How does a nanobody grip a patch of helices where greasy methionine, leucine and isoleucine side chains lie among charged and polar ones, next to the end of the chain? It has to cover the nonpolar surface without leaving polar groups short of partners. The target here is a predicted membrane protein from Zymobacter, possibly a single domain of it.

Target sequence: MTGALVEFTHHDHQDSVYTTRIGLIFRKTLTITAEGLQWKNRFIHFNDIAAIGWGGLYPIYSFIPTGTIYCILLQDDRDRFPTQIVTRRKSVYKKIVEQLWEHACSRLMISLLVGLQHGKRYRFSSAVIDDRGLYISRPRLLRPSEMFYFTWDRVDLWSNNGQLFIGQRNGLFHQLPYASCDNIHLLEAMVSSAIEHGYDQLSQLLK

Starting nanobody: EVQLVESGGGVVQPGGSLRLSCVASRIIRSGIFMAWYRQTPGNQRDWLATISRSGNAVYADSVKGRFTVSRDNAKNTVYLQMNSLRPEDTALYYCRDLFTNYWGQGTLVTVSS

Predicted structure:
């Protein structure tokens, strides 16, 4: 639980505070601190976030593209519904994503990798993984369902239309939406990095 | 491209302490997991500790309680505080960005009686 003995001292300036306003007509203030995000009437501590998602949406109305809407979803364990932040400003979106990687995503990913190292299995939307591979279930109209398992050296990743595809390009795969509270970005980061390094266990990213 | 530069190595007596630093000299913000390793001549590199960007750390059993990893993200710097040093801690110490797989060039620590 505890063990940190190091105290940090800031020079010349306070902790970084990022403030901007989001919205077209009724602009709302977003404030990001080292501890969390203030959005509307909620303060969300980075350490309380359990699930994250973000992505772009490309709404088309009557054959006319309307531009990209950027969405960020944050789920606290205690809240029934995720907090949603929506903006058309790419710079604001990128800043939020950067802060989530700095303060929340890396913490969540270390917890996942440690759990995998100790034999736990995790679910990311429809995808179930363990340290060495990916489970893919093929549902049938009637029983039985088929379960397949692929070690990481037999798994491909690719993306299309705001979704991560994971599995076999000419076979079974999952389609996983980035803009959901299912930690799909964390899954992508772990698996793509492990494959790039030639690791056969995701927990090797810890070492 | 990320360049990593270790510093703070030197000669110390058994039971002494040293603090190593690893500075990223590029702007790239890829330091999600940073790790410390050490290597003795003729041997493979040994993993010591890993720290996430948010400051969560895991340690090898051989250094738990003696070594502490920390970081200052504003300075793009990761630290290794080494206490209760022993002659067997004599090694070349490296930092590594685990996701980009970039290594530093190392800093030498000698613990001699």
């Amino acid at each position: 639980m505890t063990g940190a003995l190091v105290e940090f001292t800031h020079h010349d300036h306070q902790d970084s505070v990022y403030t901007t306003r989001i919205g077209l007509i009724f602009r709302k203030t977003l404030t990001i601190t080292a501890e969390g995000l203030q959005w509307k009437n909620r303060f969300i501590h980075f350490n309380d976030i359990a699930a994250i998602g973000w992505g772009g949406l490309y709404p088309i109305y009557s054959f006319i593209p309307t531009g990209t809407i950027y969405c960020i979803l944050l789920q606290d364990d205690r809240d029934r519904f995720p907090t949603q932040i929506v903006t058309r400003r790419k710079s604001v979106y990128k800043k939020i994503v950067e802060q989530l990687w700095e303060h929340a995503c890396s913490r969540l990913m270390i917890s996942l990798l440690v759990g995998l190292q100790h034999g736990k299995r995790y679910r990311f939307s429809s995808a179930v993984i363990d340290d060495r591979g990916l489970y893919i279930s093929r549902p049938r109209l009637l029983r039985p369902s088929e379960m397949f398992y692929f070690t990481w050296d037999r798994v491909d990743l690719w993306s299309n239309n705001g979704q991560l595809f994971i599995g076999q390009r000419n076979g079974l795969f999952h389609q996983l939406p980035y803009a959901s509270c299912d930690n799909i970005h964390l899954l992508e980061a772990m698996v793509s990095s492990a494959i790039e390094h030639g690791y056969d266990q995701l927990s090797q990213l810890l070492k | 491209e990320v360049q990593l530069v270790e510093s703070g190595g030197g000669v110390v007596q058994p039971g002494g302490s040293l603090r190593l630093s690893c500075v990223a000299s590029r702007i790239i913000r890829s330091g999600i997991f940073m790790a410390w390793y050490r290597q003795t001549p003729g041997n493979q590199r040994d993993w010591l500790a890993t720290i996430s960007r948010s400051g969560n750390a895991v340690y090898a059993d051989s250094v738990k309680g003696r070594f502490t990893v920390s970081r200052d993200n504003a300075k793009n710097t990761v630290y290794l505080q080494m206490n209760s040093l022993r002659p067997e801690d004599t090694a070349l110490y490296y930092c590594r960005d685990l996701f980009t797989n970039y290594w530093g060039q190392g800093t030498l620590v000698t613990v001699s009686s």

All structures and effects below come from computer modelling, and none is measured. Residues are numbered sequentially along each chain, without an antibody numbering scheme. Each mutant is compared with the parent sequence, meaning the best design so far.

## Mutant 1: R96S

R96S sharply reduces predicted binding. In the parent sequence, this CDR3 arginine hydrogen-bonds to target Y199, and serine is probably too short to span the gap. The mutant cannot be placed reliably on the target, so its own contacts are unknown.

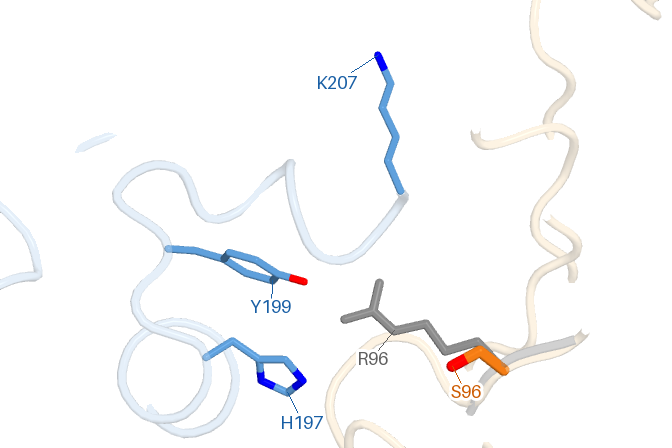
R96S overlaid on the parent pose near target H197, Y199 and K207, with the old side chain gray, the new one orange and target residues blue. These views use one predicted model apiece and draw its polar contacts as dashes; the discussion ignores those that don't recur across predictions.

## Mutant 2: N101Y

The N101Y mutant is a much poorer predicted binder. The CDR3 asparagine rests against target H197, whereas the tyrosine version finds no convincing binding mode. A large ring may not fit where the small amide sits.

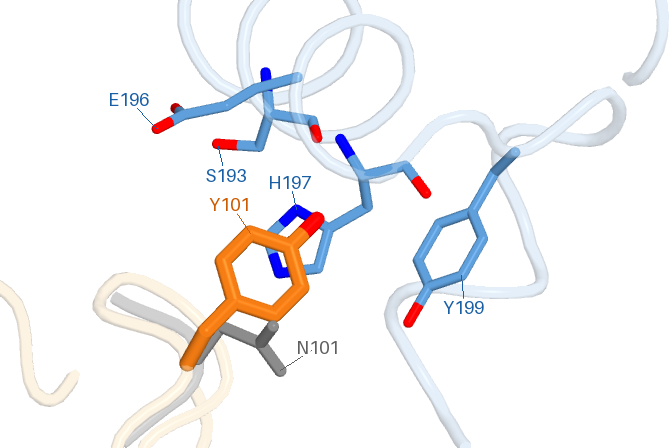
N101Y overlaid on the parent pose, near target S193, E196, H197 and Y199.

## Mutant 3: F33G and S54N

Together, F33G and S54N greatly reduce predicted binding, leaving the complex ill-defined. F33 in CDR1 covers target M109, I110 and L113, which glycine has no side chain to do. S54 in CDR2 fits against target H103 and R107 and hydrogen-bonds to E102, S106 and R107, a setting that asparagine could crowd. Either mutation could be responsible.

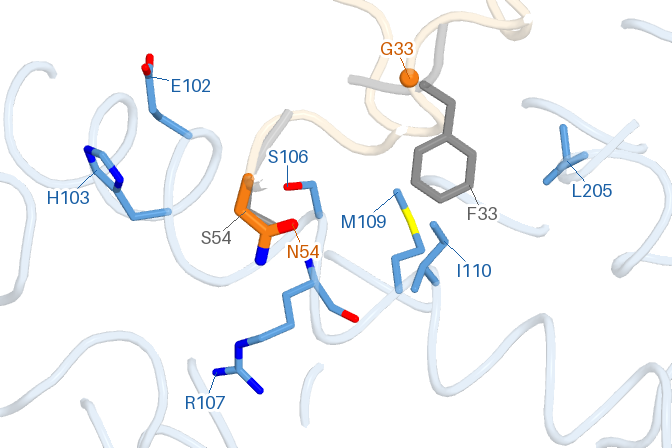
F33G and S54N overlaid on the parent pose, near target E102, H103, S106, R107, M109 and I110.

## Mutant 4: T50K

With T50K, predicted binding falls steeply and no dependable pose emerges. The CDR2 threonine lies against target L206 and hydrogen-bonds to its backbone. Lysine likely disrupts this short-range fit and brings a charge to a nonpolar spot.

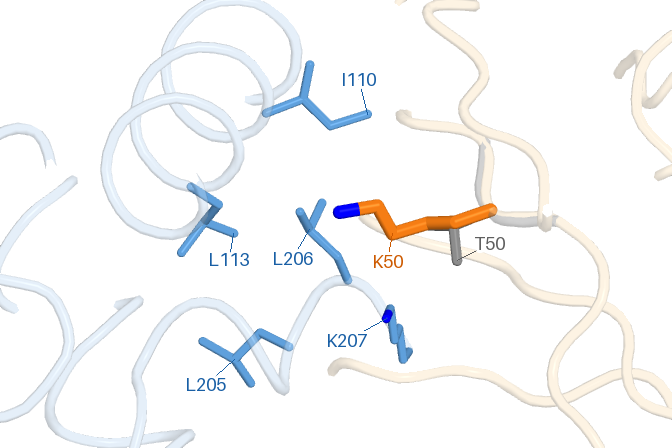
T50K overlaid on the parent pose, near target I110, L113, L206 and K207.

## Mutant 5: L98M and F99D

L98M with F99D gives a far poorer predicted binder, whose placement is uncertain. In CDR3, L98 touches target L206 and hydrogen-bonds to H197 through its own backbone, while F99 sits on target M109, A189 and S193. Burying a carboxylate there would plausibly be costly, but the mutations are not tested apart.

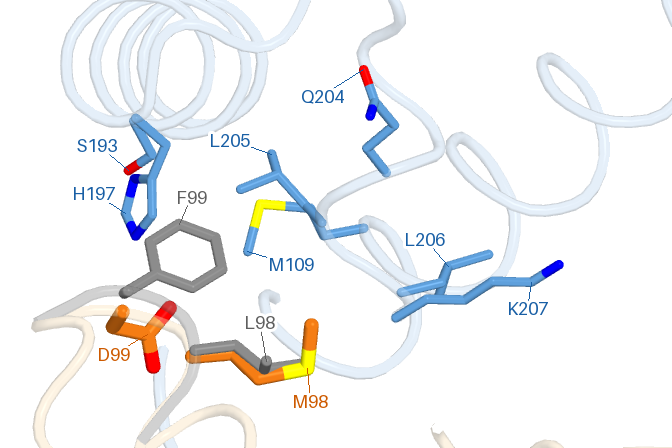
L98M and F99D overlaid on the parent pose, near target M109, S193, H197 and L206.

## Mutant 6: I32L and N56E

Predicted binding is improved by I32L with N56E. In CDR1, I32 contacts target W101, and leucine, which branches farther from the backbone, also reaches M109. In CDR2, E56 lies against target R107 and I110 as the asparagine did, with no salt bridge evident. The nanobody shifts, bringing its F99 onto target L205. Wider nonpolar coverage may explain the gain, though the pair does not isolate it. Both mutations enter the parent sequence.

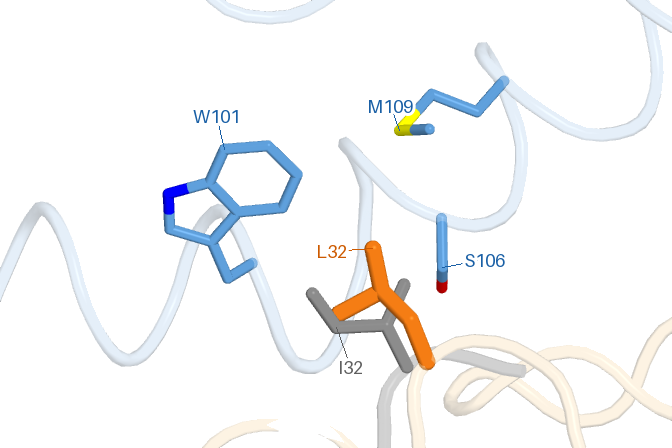
I32L, with target W101, S106 and M109.

## Mutant 7: S52H and S54H

Combining S52H and S54H reduces predicted binding severely. Both CDR2 serines sit close to a target helix: S52 touches S106, while S54 touches H103 and hydrogen-bonds to S106 and the R107 backbone. The mutant has no trustworthy pose, perhaps because imidazole rings hold the loop away from the helix.

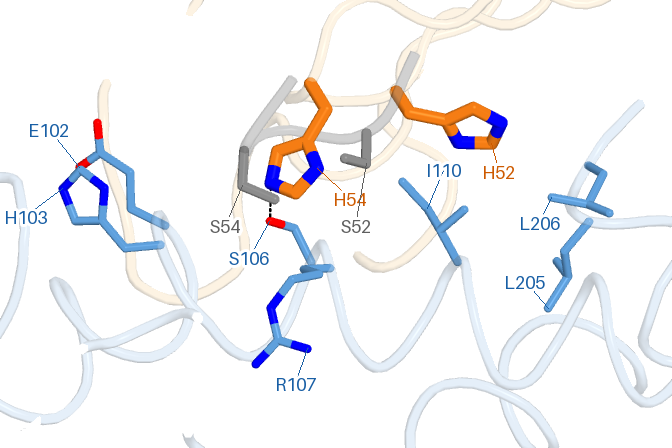
S52H and S54H, near target E102, H103, S106, R107 and I110.

## Mutant 8: T50Y and S52F

The T50Y and S52F mutant is a poorer predicted binder. The original side chains meet target L206 and S106, but the mutant docks differently. Y50 now lies on target L57, P59 and I69, and F52 on L24, L57, I69, Q84 and V86. The rings probably cannot fit the original site, and their new contacts appear not to make up for leaving it.

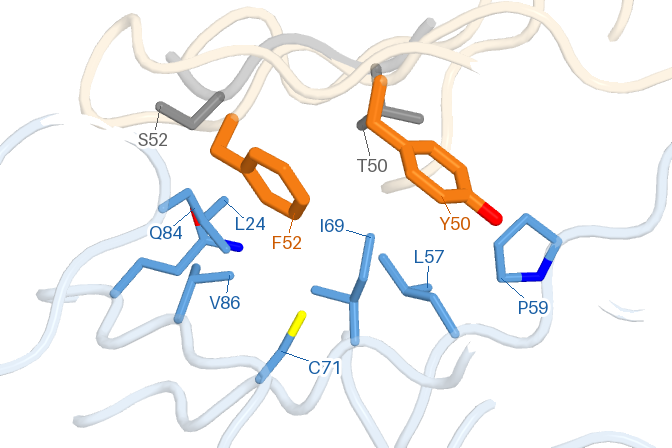
T50Y and S52F with the parent nanobody overlaid on the new pose, near target L24, L57, P59, I69, Q84 and V86.

## Mutant 9: T100D

T100D makes a better predicted binder. The CDR3 threonine only grazes target H197, and the aspartate has no consistent target partner, so the contacts do not explain the gain. An effect on loop shape or overall charge is possible. D100 joins the parent sequence.

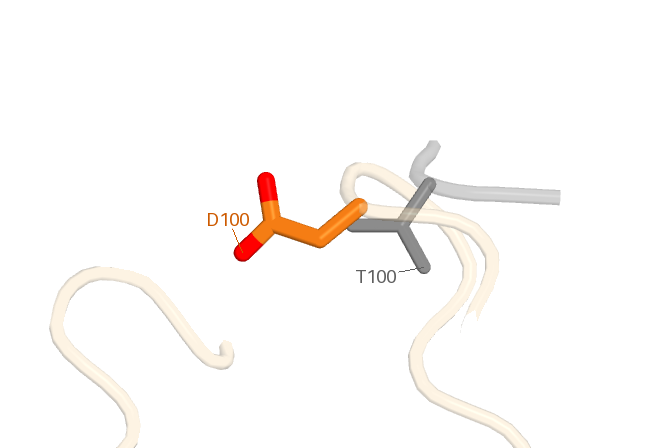
T100D, with no target residue close enough to be drawn.

## Mutant 10: L98Y

Predicted binding is greatly reduced by L98Y. The leucine lies against target L206 and K207, with its backbone hydrogen-bonded to H197. No reliable complex is obtained with tyrosine, whose long, rigid side chain may be too much for the space beside the target's chain end.

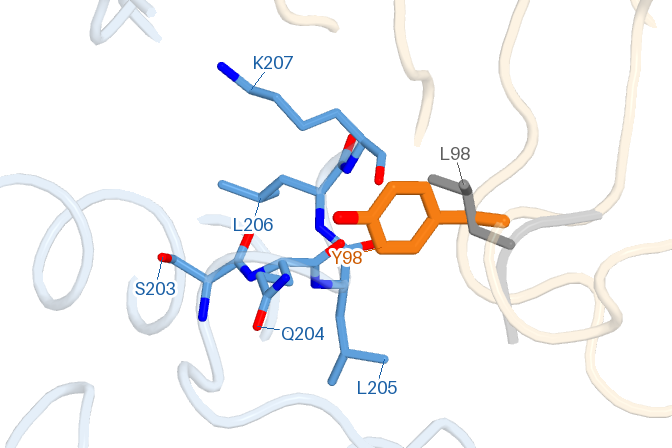
L98Y overlaid on the parent pose, near target Q204, L205, L206 and K207.

## Mutant 11: F33G and G55H

F33G paired with G55H yields a much poorer predicted binder, with no well-defined pose. Glycine removes the ring that now covers target M109, I110, L113 and L206. G55 in CDR2 has no lasting target contact, though histidine could strain the turn. F33G is shared with mutant 3, which casts suspicion on it, but it is never tested alone.

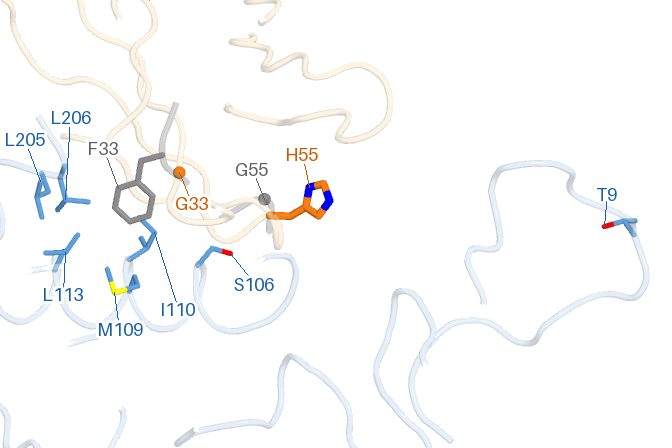
F33G and G55H, with target S106, M109, I110, L113 and L206.

## Mutant 12: F33L and L98P

F33L and L98P together improve predicted binding by a large margin. L33 keeps target I110 and L206 but gives up M109 and L113. P98 touches target L205 and K207, in place of L206 and K207, and the backbone hydrogen bond to H197 is lost.

As the nanobody shifts, its L32 meets target S106 and its framework Y37 hydrogen-bonds to the K207 backbone. Compact nonpolar side chains may let it seat better, and proline may stiffen CDR3, but neither mutation can be credited alone. Both are carried forward.

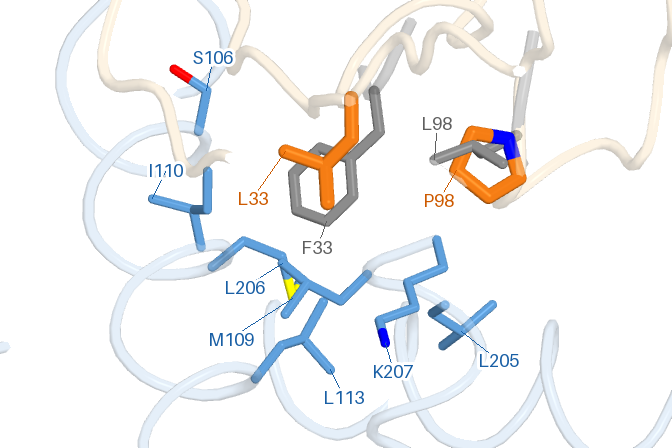
F33L and L98P, with target M109, I110, L113, L205, L206 and K207.

## Mutant 13: E56N

Restoring asparagine with E56N improves predicted binding. Either residue lies against target R107, and the contact changes are elsewhere. The nanobody's W47 gains a hydrogen bond to the target L206 backbone, and its N101 and P98 backbone gain bonds to target Y199. Its Y37 and R96 lose their bonds to the K207 backbone, and R96 no longer touches that residue.

Why the swap has these distant effects is unclear. It hints that I32L drove the gain in mutant 6, although the background has since changed. The parent sequence keeps N56.

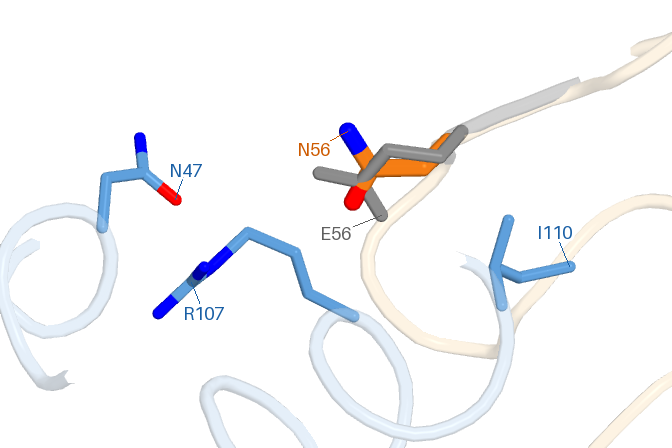
E56N, with target N47, R107 and I110.

## Mutant 14: R53Y

R53Y is a poorer predicted binder. The CDR2 arginine forms a salt bridge with target E102, whereas tyrosine only rests against it. Framework N73 also loses its hydrogen bond to that glutamate. The carboxylate seems to need polar partners, ideally a positive charge.

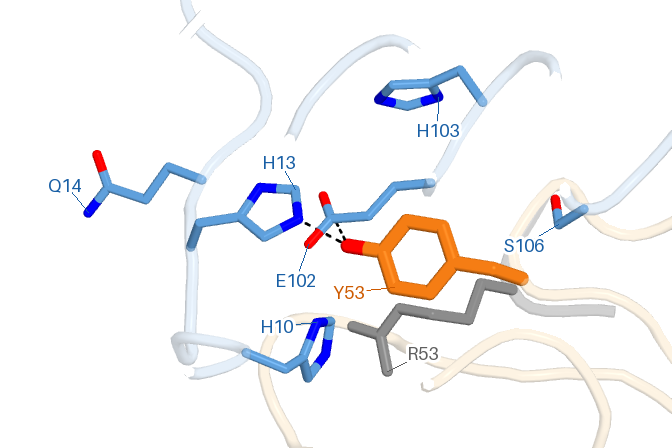
R53Y, with target H13, Q14, E102, H103 and S106.

## Mutant 15: L32Q

Predicted binding is reduced with L32Q. Glutamine still touches target W101 and S106 but loses M109, and a new hydrogen bond from the nanobody's R53 backbone to S106 does not compensate. A polar amide presumably suits the tryptophan and methionine less well than leucine does.

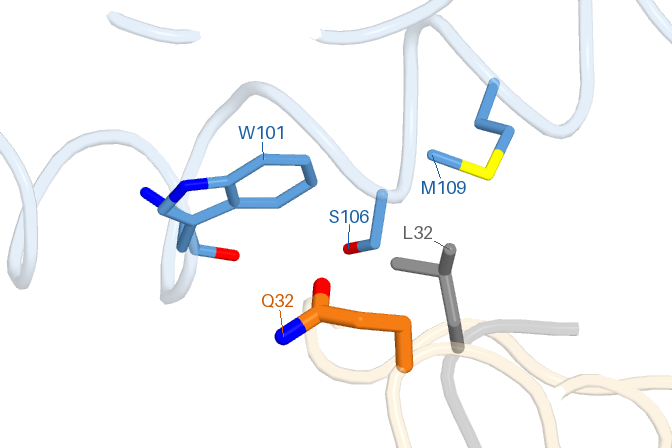
L32Q, with target W101, S106 and M109.

## Mutant 16: S54A and F99M

S54A with F99M leaves predicted binding essentially unchanged. A54 loses the serine hydroxyl's bond to target S106, but keeps the backbone bond to it and the H103 contact, and adds a backbone bond to E102. M99 covers target M109, A189, S193 and L205 as phenylalanine does, retaining the backbone bonds to S193 and H197. A shift also brings the nanobody's L33 onto target M109 and L205. Both replacements seem tolerable, though opposing effects could cancel. The parent sequence stays as it is.

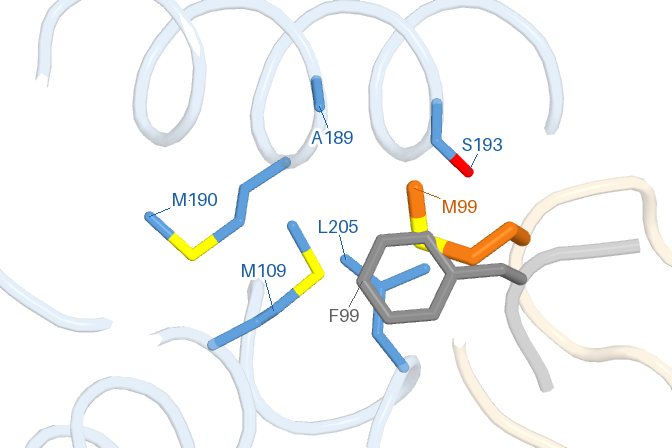
F99M, with target M109, A189, M190, S193 and L205.

## What this target asks of a binder

The best design is mutant 13, which carries I32L, F33L, L98P and T100D. It is a far better predicted binder than the starting nanobody, and its interface is modelled with confidence.

Final sequence: EVQLVESGGGVVQPGGSLRLSCVASRIIRSGLLMAWYRQTPGNQRDWLATISRSGNAVYADSVKGRFTVSRDNAKNTVYLQMNSLRPEDTALYYCRDPFDNYWGQGTLVTVSS

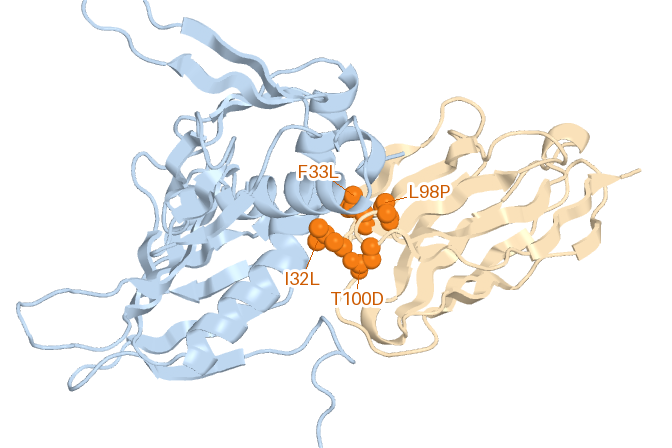
The final complex, with the target pale blue, the nanobody pale orange and the side chains that differ from the start as orange spheres.

The predictions favor nonpolar side chains of well-matched size over the target's hydrophobic patch. Binder L32 covers target W101 and M109, L33 meets I110, and P98 meets L205, with L33 and P98 supported only as a pair. Binder position 99 appears to need a large hydrophobic residue, phenylalanine or perhaps methionine, over target M109, A189 and L205.

Around this patch, they favor specific polar partners. Binder R53 and N73 engage target E102, R96 and N101 hydrogen-bond to Y199, and W47 and T50 hold the L206 backbone. Small residues at binder positions 52 and 54 suit the close approach to target S106. Asparagine is preferred to glutamate at binder position 56, and aspartate to threonine at 100, for reasons the contacts leave open.

The models argue against lysine at binder position 50, serine at 96, glutamine at 32 and tyrosine at 53, 98 or 101. On the weaker evidence of paired mutations, they also disfavor glycine at 33, aspartate at 99 and bulkier residues at 50, 52 and 54.